Student: The target is an ArsC family transcriptional regulator from Eubacteriales, and the binder is a nanobody of 120 residues. I number each chain sequentially from its first residue, not by an antibody scheme.
Target sequence: MNIMIYQYKKNFEVQKAQRFLKERRIAFQVVDMKKHQLGMKELELFAYKGGIKSLIDSSNPKVKEHPISYTSDGDRILSYLSENPEFLKTPIIRMGRRIIIGFDEETLTEWISKKEESK
Starting design: QVQLQESGGGLVQAGGSLRLSCAASGSTIIPFRSGWYRQAPGKQRELLASIFNLGRKEYADSVKDRFTISRDNAKNTVYLQINSLKPEDTAVYYCNSELDPDDDEAIYYWGQGTQVTVSS

Predicted complex (target, then binder):
Amino acid sequence: MNIMIYQYKKNFEVQKAQRFLKERRIAFQVVDMKKHQLGMKELELFAYKGGIKSLIDSSNPKVKEHPISYTSDGDRILSYLSENPEFLKTPIIRMGRRIIIGFDEETLTEWISKKEESK
Amino acid sequence: QVQLQESGGGLVQAGGSLRLSCAASGSTIIPFRSGWYRQAPGKQRELLASIFNLGRKEYADSVKDRFTISRDNAKNTVYLQINSLKPEDTAVYYCNSELDPDDDEAIYYWGQGTQVTVSS
Repeated sequence: MNIMIYQYKKNFEVQKAQRFLKERRIAFQVVDMKKHQLGMKELELFAYKGGIKSLIDSSNPKVKEHPISYTSDGDRILSYLSENPEFLKTPIIRMGRRIIIGFDEETLTEWISKKEESK
Repeated sequence: QVQLQESGGGLVQAGGSLRLSCAASGSTIIPFRSGWYRQAPGKQRELLASIFNLGRKEYADSVKDRFTISRDNAKNTVYLQINSLKPEDTAVYYCNSELDPDDDEAIYYWGQGTQVTVSS
């Protein structure tokens, strides 16, 4: 099982996700978005279910002050998120092409259970 | 259930152009990836172009600079503009749609194809 947690800061939701996996002895890798610039292929995958706007952390004061909060142009939003990874909702949890935006205990439990059944 | 229907094929002289359309019905969801393929008799199906959910486009080197993929979300339609046509472009052109990239439940739909015939 190859789980990746994309994060910018170690905020409360990120810590919950990491603790959830550690308590279950599930290995994961941290992708630090301060050091790893997201590419278009990653953003395409992150935005699959909810669209590009669904990735924006509206509660972030810097987002509220930024043009991203009032633009509808998808190309501009993409550029803004690539340049400003702190605007993204975090954690972003990835297993292969499966994505969770934020911490979703129920979905993550399903991933773990499905993998065990496949063995 | 999504159904795809290609149109816009036909007979055209070398150097001409056609605009192929791939209309989707049964869903208004933007697919993760839409693609155009072609298959000439006796050859394997060849991927020509892809457009992804956020608008990024990819092209096969063989058709780079002559073919352009685009999408009109309001019409739920993907287009392939095919310019400077050559006899070797003669083939059945297919579109497909990858709705869900999930590793376990990836969903793909294919159209029935449209014939393009390029005369010299």
How does this design sit on the target?

Tutor: All three binding loops take part, and both the poses and the verdicts we discuss come from structure prediction; nobody has measured them. In CDR1, the binder's Phe32 rests on the target's Glu44 and Tyr48. In CDR2, Leu54 reaches a greasy patch that includes the target's Ala47, Ile52 and Leu78, while Phe52 and Asn53 contact Glu44. Arg56 forms a salt bridge with Glu44 but also lies near Lys41, which has the same charge. CDR3 is rich in acids: Glu98 pairs with the target's Arg97, Asp102 and Asp104 with Arg98, and Glu105 with Lys114. Asp100 hydrogen-bonds to Tyr48.

Student: The first step is R56Y, in CDR2. Would you expect it to destabilise the binder–target complex?

Tutor: No, the complex is predicted to be stabilised, and R56Y becomes the current lead. Arg56 lay along the target's Met40, Lys41 and Glu44. Tyr56 covers the same three residues, and its backbone now hydrogen-bonds to Glu44 and Asp75. The salt bridge to Glu44 is gone, but so is the like charge beside Lys41, which may be why an uncharged aromatic ring does better.

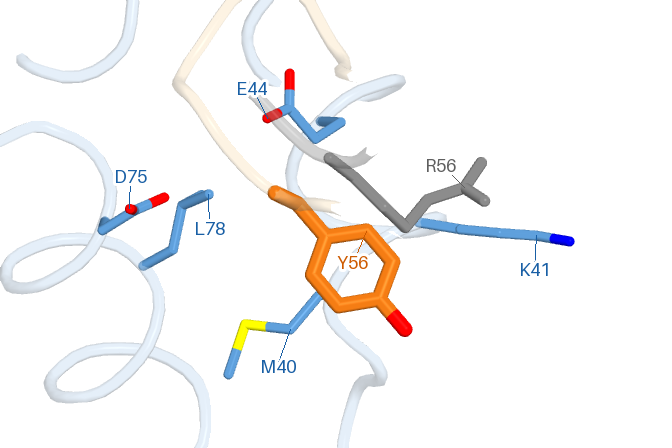
Close-up of R56Y beside the target's Met40, Lys41, Glu44, Asp75 and Leu78, with the old side chain in gray, the new one in orange and the target's residues in blue. These views use one predicted model apiece and draw its polar contacts as dashes; the text counts only contacts that most of the models share.

Student: Next come two CDR2 mutations together, L54H and Y56N. Does the pair gain or lose affinity for the target?

Tutor: It loses affinity by a wide margin, according to the prediction, so the current lead stays. Leu54 sat against the target's Glu44, Ile52 and Leu78, and Tyr56 covered Met40, Lys41 and Glu44. With both replaced, the model finds no placement it trusts. Both new side chains are more polar than the old ones, which probably suits the greasy part of this surface poorly, but the pair can't tell us which change matters more.

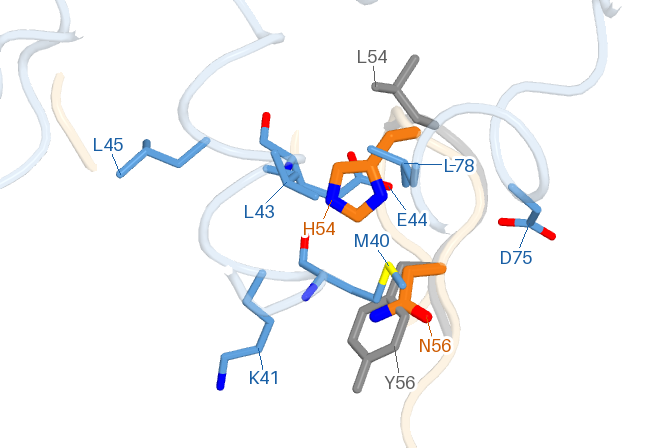
Close-up of L54H and Y56N, laid onto the earlier design's pose, with the target's Met40, Lys41, Leu43, Glu44, Leu45, Asp75 and Leu78.

Student: Now Y56K alone. What is your best estimate: does it strengthen, weaken or preserve binding?

Tutor: It weakens binding severely, by this computed estimate, and the current lead is kept. Tyr56 spread over the target's Met40, Lys41 and Glu44; for Lys56 the model gives no dependable pose. A likely reason is that the mutation puts a positive charge back beside the target's Lys41 and gives up the ring.

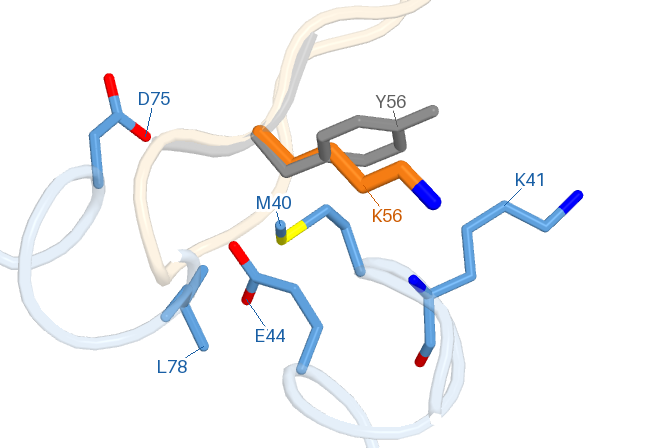
Close-up of Y56K, laid onto the earlier design's pose, with the target's Met40, Lys41, Glu44, Asp75 and Leu78.

Student: The next step joins F52D in CDR2 to P101T in CDR3. Is that variant a stronger binder than the current lead?

Tutor: No, it is predicted to be much weaker, and it is dropped. Phe52 lay against the target's Lys41 and Glu44, and Pro101 against Leu45, Tyr48 and Arg97. Neither replacement gets a reliable position. Asp52 would bring a negative charge close to the target's Glu44, a plausible source of trouble, though P101T may share the blame.

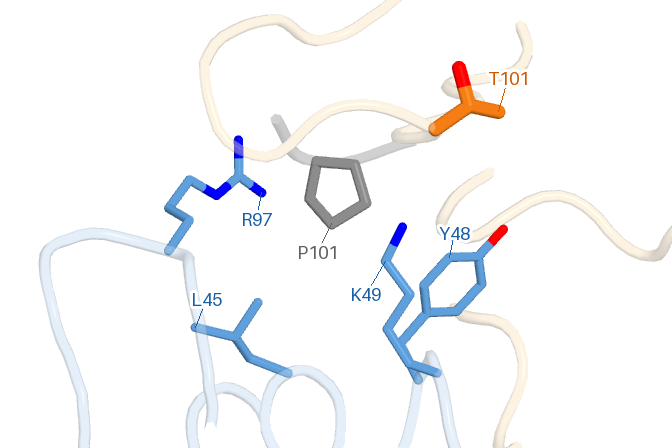
Close-up of P101T, laid onto the earlier design's pose, with the target's Leu45, Tyr48, Lys49 and Arg97.

Student: What about Y56R with P101E? In the model, does the pair tighten or loosen the complex?

Tutor: It loosens the modelled complex badly, so the current lead is unchanged. The contacts of Tyr56 with the target's Met40, Lys41 and Glu44, and those of Pro101 with Leu45, Tyr48 and Arg97, have no trustworthy counterpart in the variant. Arg56 again sets a positive charge near Lys41, which fits the poor result, but P101E changed at the same time and its share is unknown.

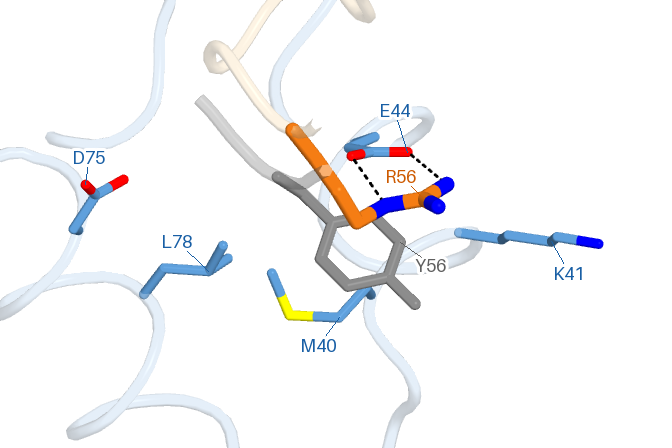
Close-up of Y56R with the target's Met40, Lys41, Glu44, Asp75 and Leu78.

Student: Let's move to CDR1. Imagine the current lead with only I30V and F32R added. How would its affinity compare?

Tutor: Far lower, the model predicts, and neither mutation is kept. Ile30 only grazed the target's Tyr48, whereas Phe32 lay against Glu44, Leu45 and Tyr48. The variant has no pose worth trusting. Swapping a greasy ring for a long charged chain next to Leu45 and Tyr48 is the likelier cause, though I30V isn't tested by itself.

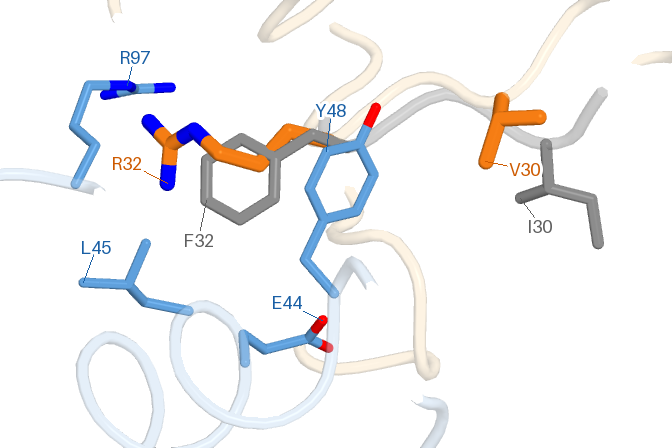
Close-up of I30V and F32R with the target's Glu44, Leu45, Tyr48 and Arg97.

Student: Then F52L in CDR2 with D103Q in CDR3. Would you expect them to destabilise the complex?

Tutor: Yes, strongly, by prediction, and the current lead stands. Leu52 still reaches the target's Lys41 and Glu44, as Phe52 did. Asp103 had touched Gly96 and Arg97, its side chain hydrogen-bonding to the backbone of Arg97; Gln103 makes only glancing contact with Arg97 and Arg98. The binder's Phe32 also loses its contact with Glu44. Those losses point the right way, but they seem small for so large a drop and can't be assigned to one mutation.

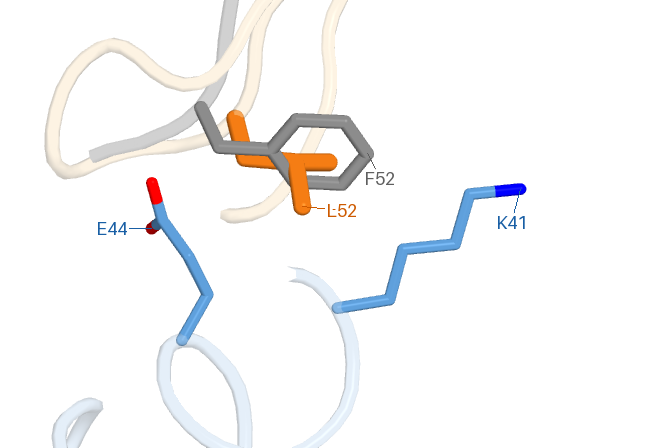
Close-up of F52L with the target's Lys41 and Glu44.

Student: Does F52E with D100E gain or lose affinity?

Tutor: It loses a great deal of affinity in the prediction, so it isn't carried forward. Phe52 touched the target's Lys41 and Glu44, and Asp100 formed a salt bridge with Lys49. Neither new residue is placed with any confidence. D100E keeps its charge, while F52E sets an acid near the target's Glu44, so repulsion there is a reasonable suspicion, not an established cause.

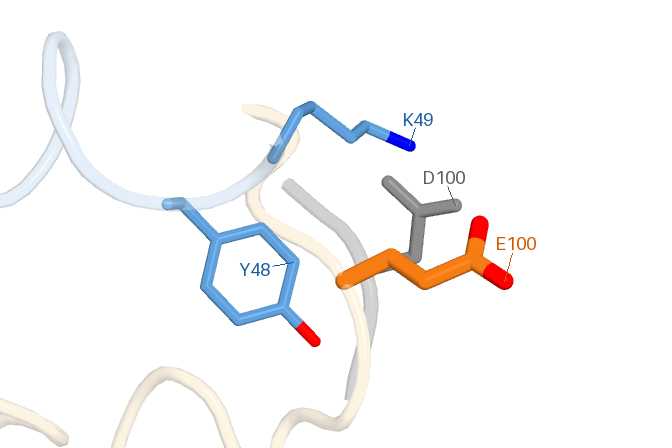
Close-up of D100E, laid onto the earlier design's pose, with the target's Tyr48 and Lys49.

Student: Next, I30L in CDR1 together with D103Y in CDR3. Does the pair strengthen, weaken or preserve binding?

Tutor: It preserves binding, by this modelled estimate; with no gain to show, the current lead stays as it was. Leu30 grazes the target's Tyr48 just as Ile30 did. Tyr103 gives up the hydrogen bond to Arg97's backbone and meets Arg97 only lightly. Perhaps that hydrogen bond adds little here, unless I30L quietly offsets its loss.

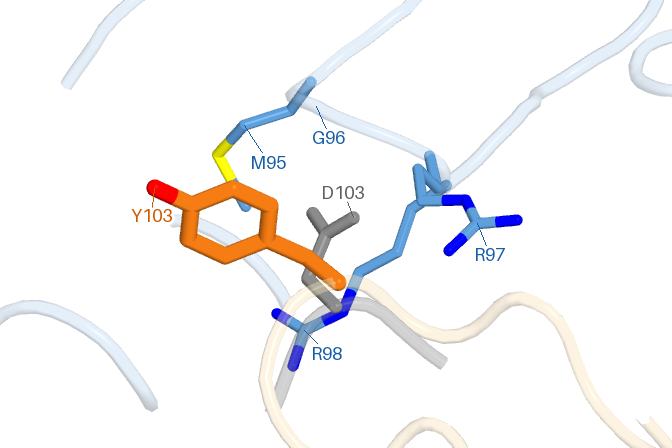
Close-up of D103Y with the target's Met95, Gly96, Arg97 and Arg98.

Student: Two CDR3 acids go in the next step, D100I and D104G. Is this a stronger binder than the current lead?

Tutor: Yes, it is predicted to be stronger, and it becomes the current lead. Asp100 had a salt bridge with the target's Lys49, and Asp104 one with Arg98. Ile100 instead lies against Tyr48 and Arg97, while Gly104 just brushes Arg98. The backbone of the binder's Ile30 gains a hydrogen bond to Tyr48, though Leu99 loses one and Pro101 lets go of Leu45 and Tyr48. Greasy contact with Tyr48 may be worth more than the lost charge pairs, but the two mutations aren't separated.

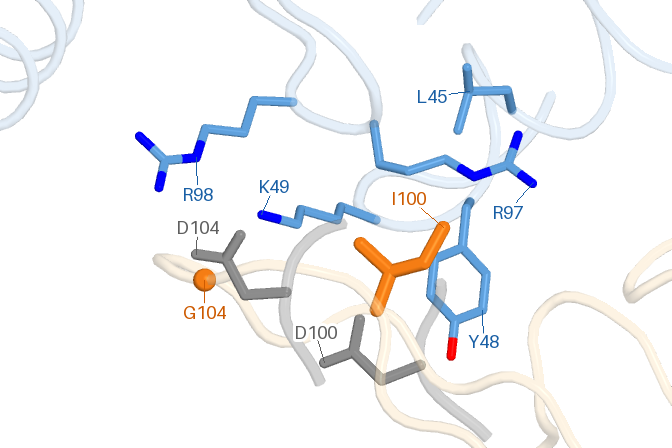
Close-up of D100I and D104G with the target's Leu45, Tyr48, Lys49, Arg97 and Arg98.

Student: Now F32V in CDR1 with D102E in CDR3. Do they tighten or loosen the complex?

Tutor: They loosen it heavily in the model, and the current lead is retained. Phe32 covered the target's Glu44, Leu45 and Tyr48; the smaller Val32 keeps only Tyr48. Residue 102 moves from a light touch on Lys49 to a backbone hydrogen bond with it. The lost coverage at position 32 is the more obvious weakness, though D102E could contribute.

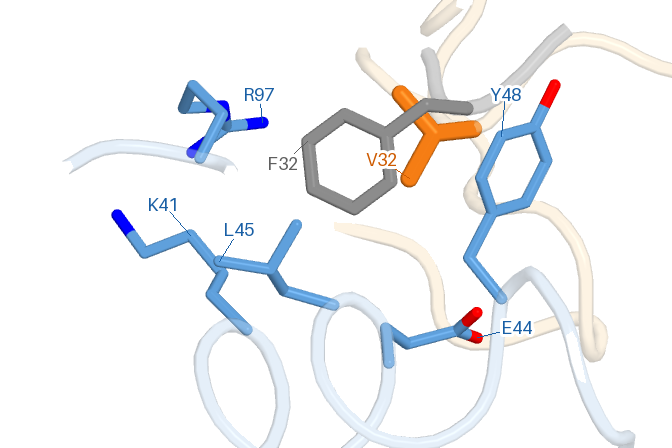
Close-up of F32V with the target's Lys41, Glu44, Leu45, Tyr48 and Arg97.

Student: Imagine the current lead changed only by I29Y and S34T, both in CDR1. How would its affinity compare?

Tutor: Higher, according to the prediction, so the pair is carried forward as the current lead. The contacts hardly say why. Ile29 had brushed the target's Tyr48, but Tyr29 holds no lasting contact, and position 34 has none before or after. Elsewhere, the binder's Asp102 gains a salt bridge with Lys49. Whether either mutation brings that about is unclear.

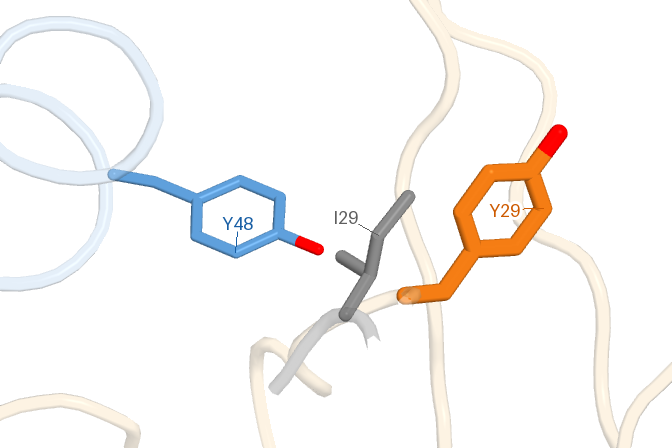
Close-up of I29Y with the target's Tyr48.

Student: F32Y merely adds a hydroxyl to the ring. Would you expect it to destabilise the complex?

Tutor: Yes, the complex is predicted to be less stable, so Phe32 stays. Tyr32 keeps the contacts with the target's Glu44, Leu45 and Tyr48, and its side chain even gains a hydrogen bond to the backbone of Lys41. The contacts therefore don't explain the loss. It may be that a more polar ring is less at home here, but that is only a guess.

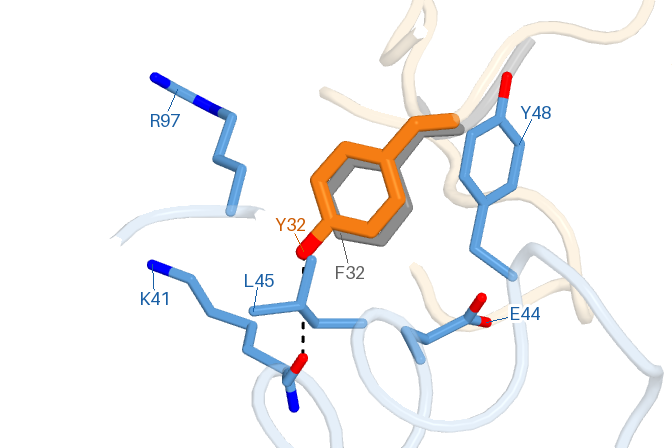
Close-up of F32Y with the target's Lys41, Glu44, Leu45, Tyr48 and Arg97.

Student: Next, G55Y in CDR2 with I100T in CDR3. Does the variant gain or lose affinity?

Tutor: It loses affinity by a large margin in the prediction, and the current lead stays. Tyr55 keeps Gly55's backbone hydrogen bond to the target's Glu44 and adds contacts with Gly74 and Asp75. The binder's Asn53 gains hydrogen bonds to Glu44 as well. Thr100 still meets Tyr48 and Arg97, but it is smaller and more polar than Ile100, which may hurt. The contact changes alone don't account for the size of the fall.

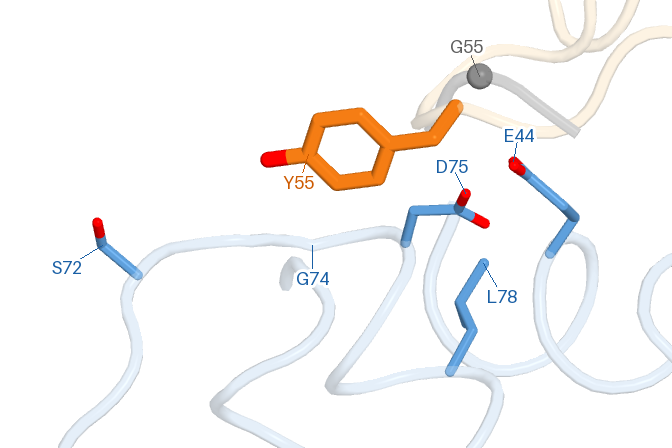
Close-up of G55Y with the target's Glu44, Ser72, Gly74, Asp75 and Leu78.

Student: And Y56R with I100D: does it strengthen, weaken or preserve binding?

Tutor: It weakens binding greatly, by this computed estimate, and is set aside. Arg56 regains its salt bridge with the target's Glu44 but again crowds the like-charged Lys41. Asp100 keeps Tyr48 and loses Arg97. The whole pose shifts, costing Phe32 its contact with Tyr48 and Phe52 its contact with Lys41. Both mutations bring charge where the current lead has none, which likely matters, in proportions we can't determine.

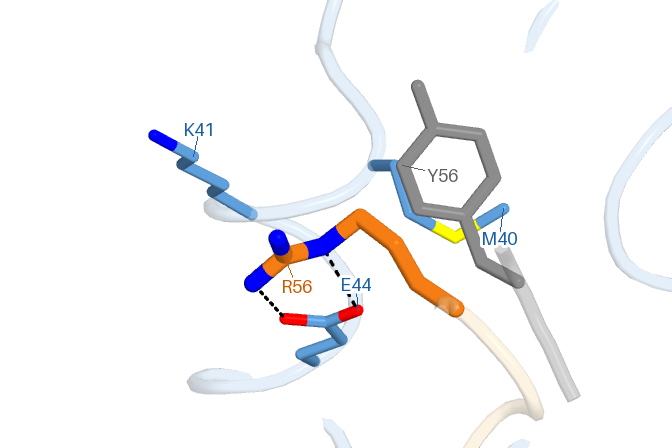
Close-up of Y56R with the target's Met40, Lys41 and Glu44.

Student: L54F swaps one greasy side chain for another. Is it a stronger binder than the current lead?

Tutor: No, it is predicted to be far weaker, so Leu54 remains. Leu54 nestles against the target's Glu44, Ile52 and Leu78, and with Phe54 the model offers no credible pose. Since this mutation stands alone, the effect belongs to position 54. Phe is just as greasy but larger, so the space there is probably too tight for a ring.

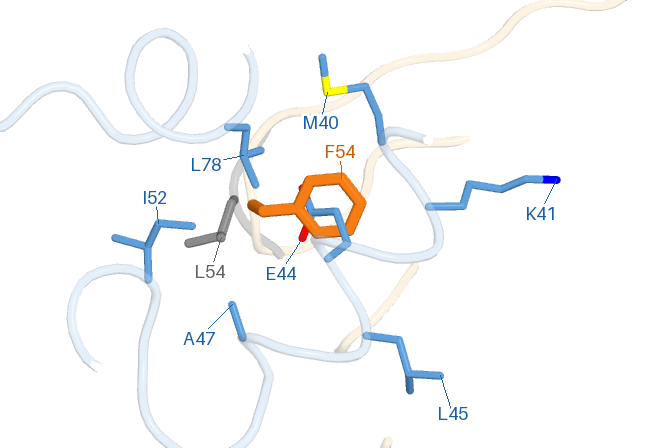
Close-up of L54F, laid onto the earlier design's pose, with the target's Met40, Lys41, Glu44, Leu45, Ala47, Ile52 and Leu78.

Student: Now G55S with Y56F, neighbours in CDR2. Do they tighten or loosen the complex?

Tutor: They loosen the modelled complex, and the current lead holds. Yet Ser55 keeps the backbone hydrogen bond to the target's Glu44, and Phe56 keeps every contact Tyr56 had with Met40, Lys41 and Glu44. Nothing in those contacts explains the loss, and the pair doesn't show which mutation causes it.

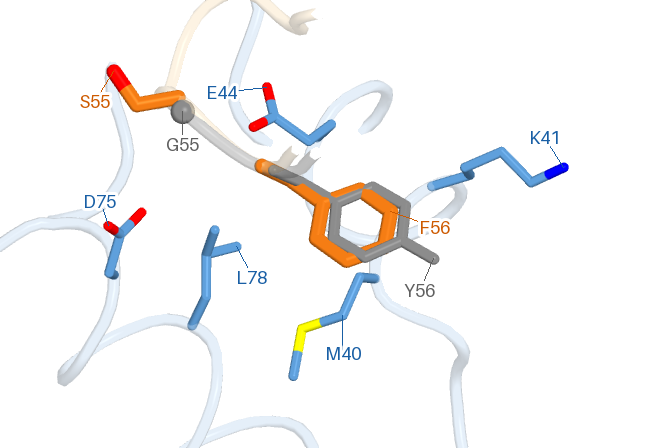
Close-up of G55S and Y56F with the target's Met40, Lys41, Glu44, Asp75 and Leu78.

Student: Then imagine the current lead with Y56F alone. How would its affinity compare?

Tutor: Roughly unchanged, the model predicts, so Tyr56 simply stays. Phe56 covers the target's Met40, Lys41 and Glu44 and keeps the backbone hydrogen bond to Glu44. The ring seems to matter more than its hydroxyl. This also casts suspicion on G55S for the loss in the previous step, unless the two mutations interact.

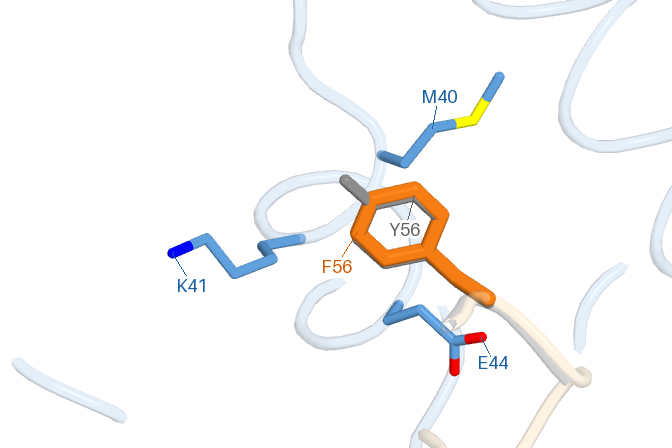
Close-up of Y56F with the target's Met40, Lys41 and Glu44.

Student: Next is D103E with Y108L, both in CDR3. Would you expect the pair to destabilise the complex?

Tutor: Yes, it is predicted to be less stable, and the current lead is kept. Asp103 only skimmed the target's Arg98. Glu103 finds a salt bridge with Lys114 but comes near Glu110, which carries the same charge. Tyr108 had a slight contact with Arg97, and Leu108 has none. Repulsion from Glu110 may offset the new salt bridge, though Y108L could also be responsible.

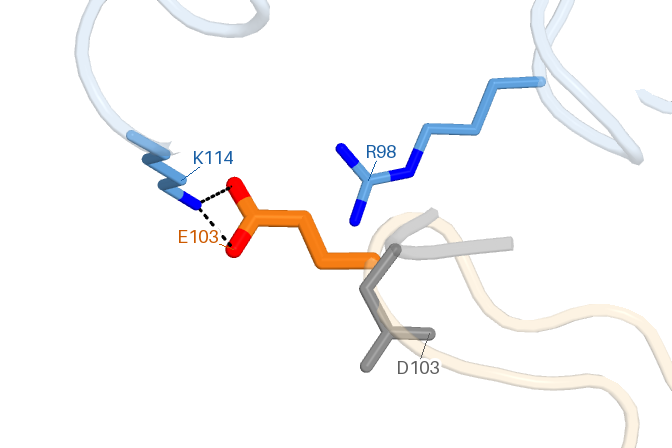
Close-up of D103E with the target's Arg98 and Lys114.

Student: So where does the design end up?

Tutor: The overall best is the lead that carries R56Y, D100I, D104G, I29Y and S34T, and it is predicted to bind far better than the starting design.
Final design: QVQLQESGGGLVQAGGSLRLSCAASGSTYIPFRTGWYRQAPGKQRELLASIFNLGYKEYADSVKDRFTISRDNAKNTVYLQINSLKPEDTAVYYCNSELIPDDGEAIYYWGQGTQVTVSS

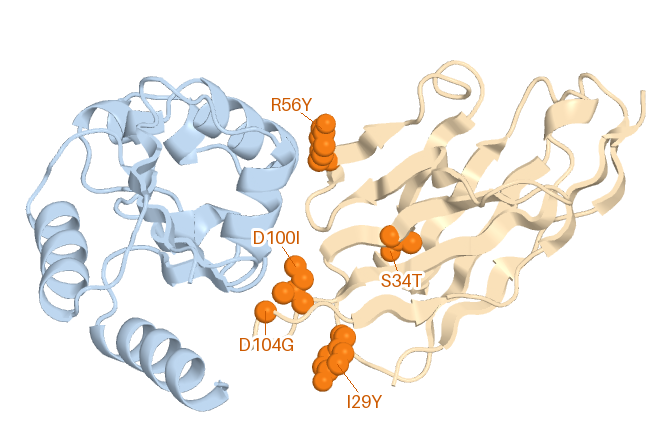
The whole final complex, with the target in pale blue, the binder in pale orange and the side chains that differ from the start as orange spheres.

Student: What, then, does this target want from a binder?

Tutor: The predictions favor a mostly greasy, closely fitted contact with the helix around the target's Glu44 and Tyr48, with charges kept to the edges. Position 54 wants leucine, set against Ile52 and Leu78: phenylalanine fails there by itself, and histidine fails alongside Y56N. Position 56 wants a flat, uncharged ring over Met40, Lys41 and Glu44. Tyrosine and phenylalanine serve equally well, while lysine fails alone and arginine or asparagine fails in company.

Student: And the other loops?

Tutor: Position 32 favors phenylalanine against Glu44, Leu45 and Tyr48; even tyrosine costs something, and valine and arginine do badly in pairs. Phenylalanine also looks best at 52, since aspartate, glutamate and leucine all appear in failed pairs, though none is tested alone. At 100, isoleucine against Tyr48 and Arg97 looks better than an acid or threonine, again from combined mutations. Glycine at 55 and proline at 101 are best left alone, with the same caution.

Student: Where do charges belong?

Tutor: Acids suit the rim, where the final model pairs the binder's Glu58 with the target's Lys41, Glu98 with Arg97 and Asp102 with Lys49. Those pairings are seen in the model, not proven by mutations of their own. What to avoid is a positive charge at 56 beside Lys41, an acid at 52 near Glu44, and any assumption that one more contact means a better binder: F32Y gains a hydrogen bond and is still predicted to be worse.